The surface this nanobody covers on its target, an HTH cro/C1-type domain-containing protein from Erysipelotrichales, has two parts: a largely polar patch around an exposed loop, and a helix near the C-terminus bearing charged, aliphatic and aromatic side chains.

Target sequence: MQLTLKAWRVNSGLTIAEVAEKLGKTERTIQNWESGTTIPDKGNLDSLAEIYKTTIDHIFLADNHALSERYDLYK

Starting nanobody: QVQLVESGGGSVQAGGSLRLSCAASGVTGEIEDMGWFRQAPGKQREFVAAIWVSDGSTYYADSVKGRFTITRDNAKNTMYLQMDSLKPEDTAVYYCNANIKINDDELLPYWGQGTQVTVSS

Predicted complex (target, then binder):
Amino acid sequence: MQLTLKAWRVNSGLTIAEVAEKLGKTERTIQNWESGTTIPDKGNLDSLAEIYKTTIDHIFLADNHALSERYDLYK
Amino acid sequence: QVQLVESGGGSVQAGGSLRLSCAASGVTGEIEDMGWFRQAPGKQREFVAAIWVSDGSTYYADSVKGRFTITRDNAKNTMYLQMDSLKPEDTAVYYCNANIKINDDELLPYWGQGTQVTVSS
Repeated sequence: MQLTLKAWRVNSGLTIAEVAEKLGKTERTIQNWESGTTIPDKGNLDSLAEIYKTTIDHIFLADNHALSERYDLYK
Repeated sequence: QVQLVESGGGSVQAGGSLRLSCAASGVTGEIEDMGWFRQAPGKQREFVAAIWVSDGSTYYADSVKGRFTITRDNAKNTMYLQMDSLKPEDTAVYYCNANIKINDDELLPYWGQGTQVTVSS
């Protein structure tokens, strides 16, 4: 089952600020990813999957669902 | 403004070939990857093929491996899909996609309007 980035973060018990700190990114970047305003590149998506203890193929990127499948193929 | 324009779609008999083109214009950032997706009536959009700009690596859905070839002309920001040995199940609207960097961490996805491919048995 795929979950959104926000759902994975909430399920991991992490705040936006905590994820931003772990990645060395701004909170605005995390917010943009979760809202679908932008999408993370492959490296950041790999890092999020690691933090959330999941894999890229279990992450649903809203209007970019097919992109998640593409990144999974790239692995 | 970024625009992706597909061309080369049409009707062909099974076993035939078509070559799709996708021209990107108005690009101000780096393109990370480009690809083709397709959608048949009543089905969800599915991945067909992709090419990574940085190293030229290509990836294909299992259903098209050995029959389709994706290439890219960096000088023109144009991507191609050579489709050989076409089957009726390849009938779909084909969409060009590009993911373009707006900063070190973030991409914006862009989609073309689609081009129809029809394969008659």

Numbering is sequential along each chain rather than by an antibody scheme. All structures and binding outcomes here come from computed predictions, not measurements.

At the start, binder residues 105 to 108 in CDR3 cover the polar patch. The target's Arg70 meets the binder's Asp33, Asn97, Phe37, Phe47 and Ala50, while CDR2 rests on the target's Tyr71, Leu73 and Tyr74. Each round changes the binder, working from the best design so far, called the parent.

The first round makes Lys101Ile in CDR3, giving a weaker predicted binder than the parent. The lysine only grazes the target's Asp41, and the variant has no reliable pose. Possibly a purely nonpolar side chain is a poor neighbor for that carboxylate.

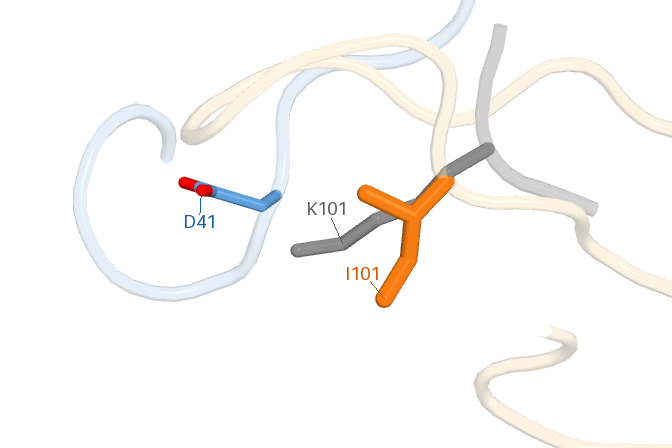
Lys101Ile near the target's Asp41, with the old side chain gray, the new one orange and target residues blue. The close-ups each come from a single predicted structure, whose polar contacts are dashed; the description keeps to bonds found in a majority of the models.

Versus the parent, Asn99Leu in CDR3 is predicted to be the stronger binder. Asparagine merely brushes the target's Ile39, Leu67 and Arg70, whereas leucine packs on Arg70, plausibly against its aliphatic stem. Elsewhere in the binder, Asp33 gains a hydrogen bond to the target's Tyr74 and Pro109 settles on Ile39, while Ala50 leaves Arg70. This variant becomes the parent.

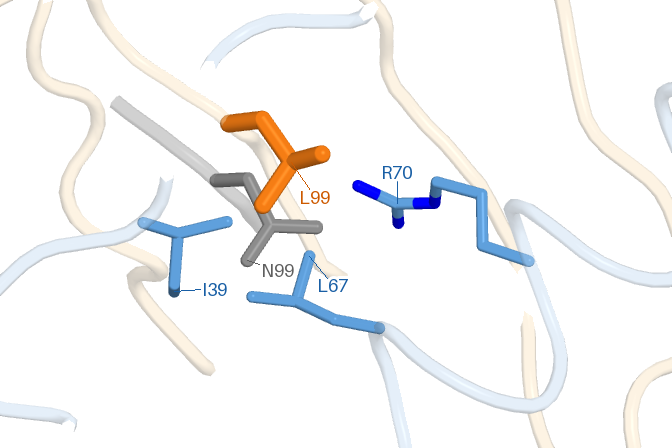
Asn99Leu with the target's Ile39, Leu67 and Arg70.

The computed effect of Asp104Tyr in CDR3 is unfavorable. The aspartate lies at the fringe of the target's Asp41 and Asn44, and the tyrosine variant cannot be placed with confidence. These faint contacts do not explain the loss.

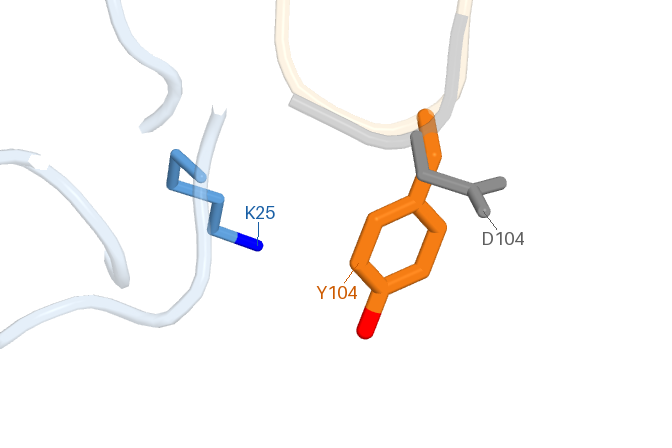
Asp104Tyr with the target's Lys25.

Following Glu106Thr in CDR3, predicted binding is sharply reduced. Glutamate packs on the target's Thr29 and Thr38 and hydrogen-bonds to Asn32 and Thr38. No dependable pose emerges for threonine, which is uncharged and probably too short to reach those partners.

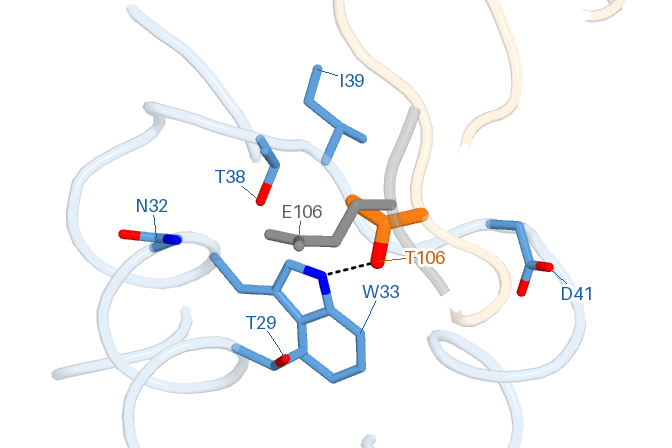
Glu106Thr among the target's Thr29, Asn32, Trp33 and Thr38.

The binder bearing Leu99Tyr underperforms the parent in the prediction. Leucine's packing on the target's Arg70 gives way to an uncertain pose, suggesting that the site suits a compact aliphatic group better than a large ring with a polar tip.

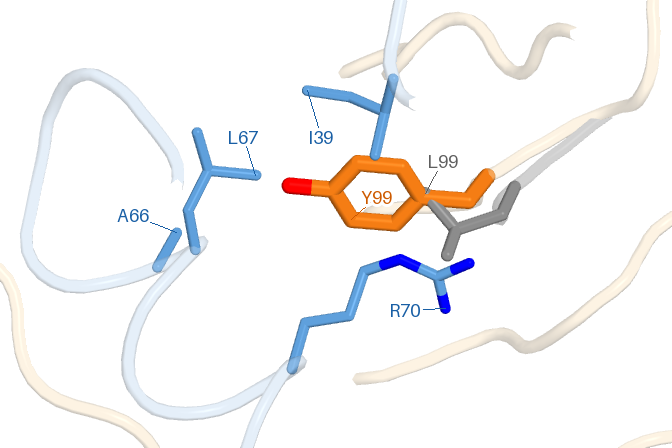
Leu99Tyr with the target's Ile39, Ala66, Leu67 and Arg70.

Judged against the parent, Asp105Glu + Glu106Asn + Pro109Tyr in CDR3 confers greatly diminished predicted binding. In the parent, Asp105 makes a salt bridge with the target's Lys25, a hydrogen bond to Asn44 and a backbone hydrogen bond to Trp33. The binder's Glu106 holds Asn32 and Thr38, and Pro109 lies on Ile39. The variant's pose is unresolved, and no single change can be blamed.

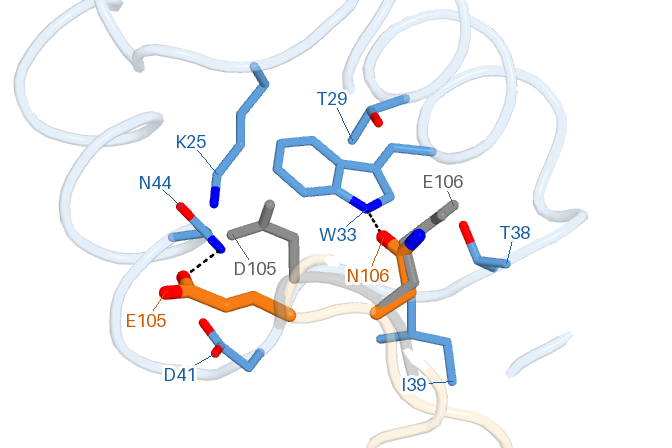
Asp105Glu + Glu106Asn near the target's Lys25, Thr29, Trp33, Thr38 and Asn44.

Tyr59Asn in CDR2 gives a binder predicted to be about as effective as the parent. Tyrosine packs on the target's Tyr74; asparagine packs on both Leu73 and Tyr74 and hydrogen-bonds to the Leu73 backbone. The new bond may offset the lost ring, and the parent is retained.

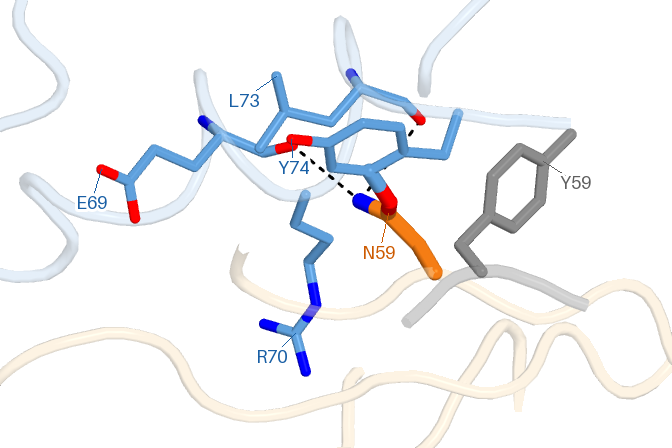
Tyr59Asn beside the target's Leu73 and Tyr74.

Versus the parent, Leu99Ile + Asp105Ile + Leu108Asn in CDR3 is predicted to be much the weaker binder. The changes move a branch point beside the target's Arg70, remove the charge paired with Lys25, and put an amide where leucine packed on Thr38. The salt bridge is a plausible casualty, but with no trustworthy pose and no change tested alone, the cause stays open.

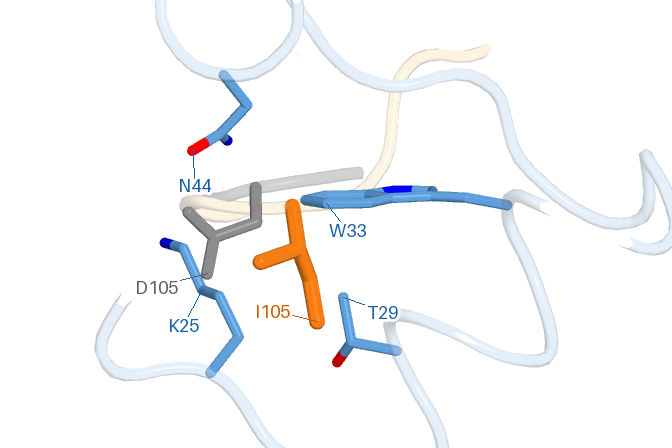
Asp105Ile with the target's Lys25, Thr29, Trp33 and Asn44.

The modelled effect of Glu106Asp on binding is unfavorable, though less so than that of threonine. Aspartate keeps the charge but is a methylene shorter, and yields no reliable pose. The hydrogen bonds to the target's Asn32 and Thr38 appear to need glutamate's reach as well as its carboxylate.

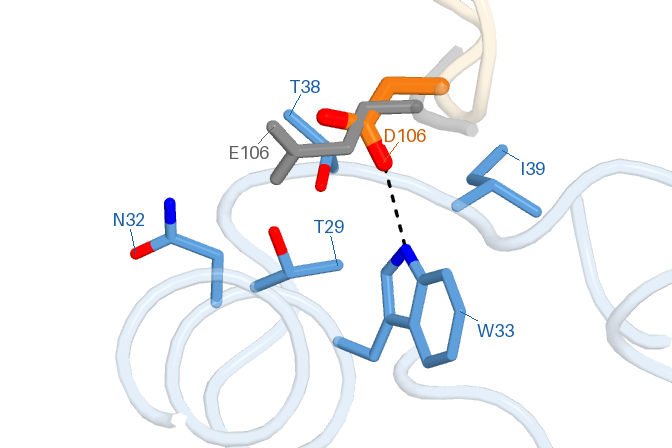
Glu106Asp among the target's Thr29, Asn32, Trp33 and Thr38.

Following Leu99Gly + Ile102Val + Pro109Arg in CDR3, predicted binding falls steeply. Glycine removes the side chain that packed on the target's Arg70, valine trims one that grazed Thr38, and arginine puts a charge where proline met Ile39. The pose is uncertain, and the contributions cannot be separated.

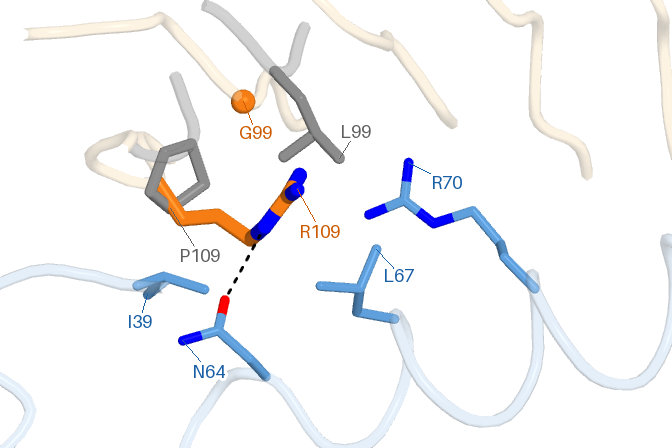
Leu99Gly + Pro109Arg with the target's Ile39, Asn64, Leu67 and Arg70.

The binder bearing Glu32Tyr in CDR1 is predicted to outperform the parent by a wide margin. Glutamate sits close to the like charge of the target's Asp41. Tyrosine instead packs on Asp41 and Tyr71 and hydrogen-bonds to the Lys42 backbone. The gain probably combines relief of repulsion with new contacts bridging both parts of the surface. The change is carried forward.

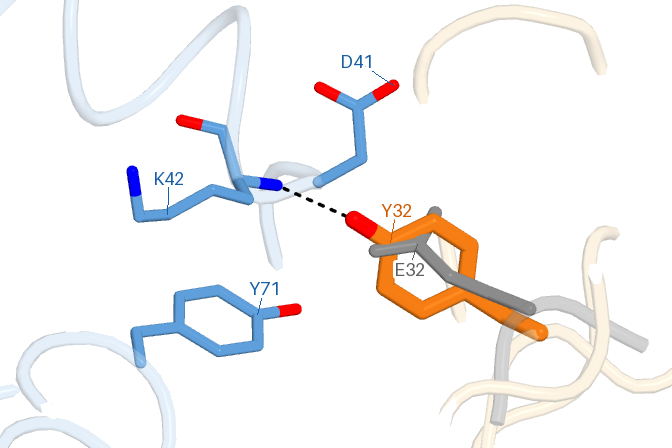
Glu32Tyr with the target's Asp41, Lys42 and Tyr71.

Judged against this new parent, Trp52Met in CDR2 confers improved predicted binding, and is kept. Both side chains pack on the target's Tyr74, so the contacts do not explain the gain. A slimmer, flexible chain may simply fit the ring more easily.

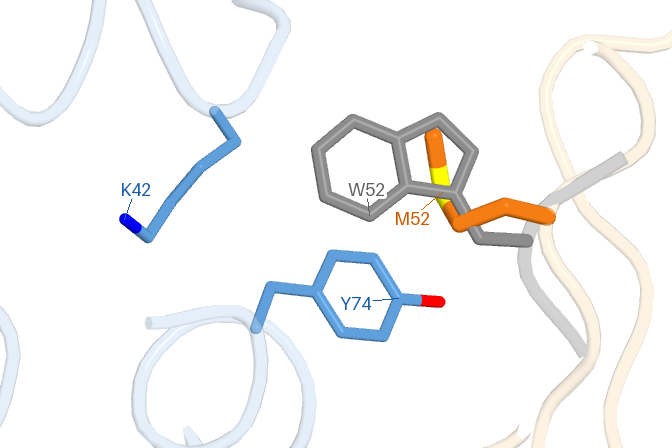
Trp52Met with the target's Lys42 and Tyr74.

Leu108Val in CDR3 yields a binder about equal to the parent in the prediction. Leucine packs on the target's Thr38, while the shorter valine only skims Thr37 and Thr38. That packing seems to contribute little, and the parent stands.

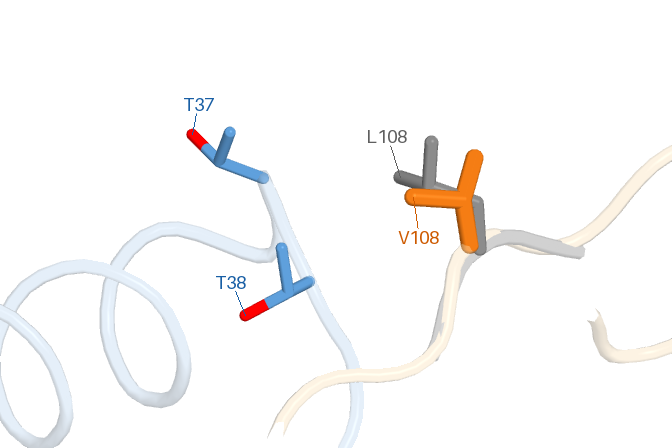
Leu108Val beside the target's Thr37 and Thr38.

Versus the parent, Leu107Phe in CDR3 is expected to be the weaker binder. The backbone hydrogen bond with the target's Ile39 survives, but side-chain packing shifts from Ile39 and Asp41 to Pro40 and Asp41. The binder's Leu99 picks up Ile39, apparently without making up for a poorer fit of the ring.

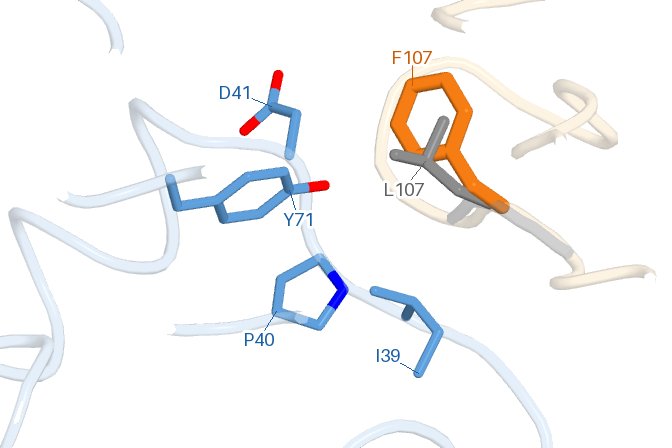
Leu107Phe with the target's Ile39, Pro40, Asp41 and Tyr71.

The computed effect of Gly29Ser + Lys101Tyr + Pro109Ser is favorable, and the variant becomes the parent. Binder position 29 in CDR1 has no stable target contact either way. In CDR3, Tyr101 hydrogen-bonds to the target's Asp41, where lysine had no lasting contact in the parent, and Ser109 only brushes the Ile39 that proline packed on. The new bond is an attractive explanation, consistent with the earlier loss for isoleucine, but no variant isolates it.

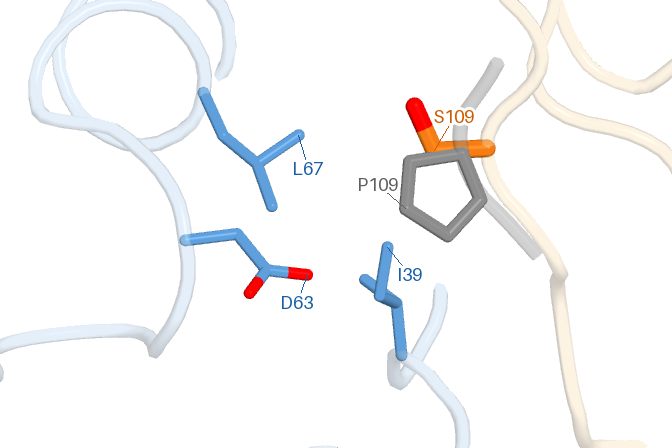
Pro109Ser with the target's Ile39, Asp63 and Leu67.

Following Leu107Pro, predicted binding is greatly reduced. Leucine packs on the target's Ile39 and Asp41 and pairs its backbone with that of Ile39. Proline lacks an amide hydrogen and constrains the chain, so it probably disrupts this pairing, although the variant has no dependable pose to confirm it.

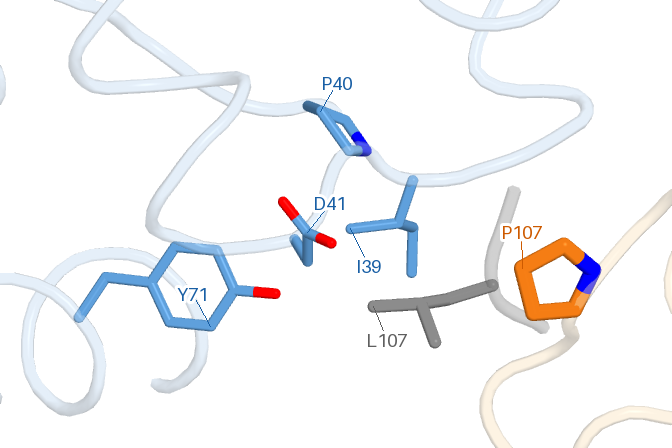
Leu107Pro laid onto the parent's pose, with the target's Ile39, Pro40, Asp41 and Tyr71.

The best design overall carries Gly29Ser + Glu32Tyr + Trp52Met + Asn99Leu + Lys101Tyr + Pro109Ser. It has a confidently modelled interface and is predicted to bind far better than the starting nanobody.

Final sequence: QVQLVESGGGSVQAGGSLRLSCAASGVTSEIYDMGWFRQAPGKQREFVAAIMVSDGSTYYADSVKGRFTITRDNAKNTMYLQMDSLKPEDTAVYYCNALIYINDDELLSYWGQGTQVTVSS

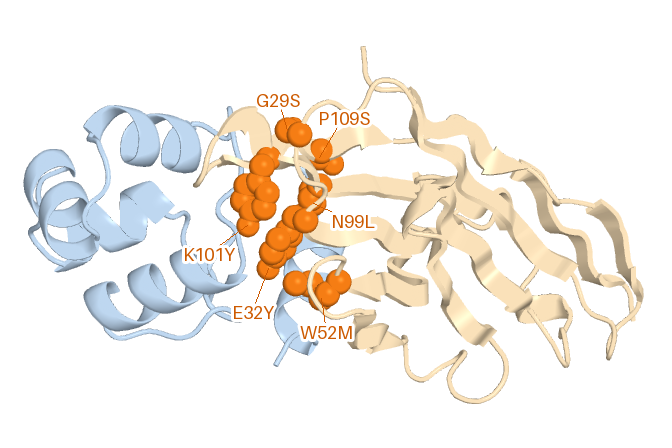
The final complex, target pale blue and binder pale orange, with side chains that differ from the start as orange spheres.

On the polar patch, the predictions favor a precisely fitted CDR3: a full-length glutamate at binder position 106 for the target's Asn32 and Thr38, and leucine at 107 with its backbone free to pair with Ile39. The binder's Asp105 supplies the salt bridge to Lys25, though it is never varied alone. Around the target's Asp41, they favor neutral hydrogen-bonding side chains, tyrosine at binder position 32 and, less certainly, at 101.

At the C-terminal end, they favor leucine at binder position 99 against the target's Leu67, Arg70 and Tyr71, and methionine at 52 against Tyr74. The binder's Asp33, Asn97, Phe37 and Phe47 surround Arg70 in both the starting and final designs, but are untested. Binder positions 59 and 108 tolerate the smaller residues tried. The changes to avoid are an acid at 32, isoleucine at 101, tyrosine at 99 or 104, a shortened side chain at 106, and phenylalanine or proline at 107.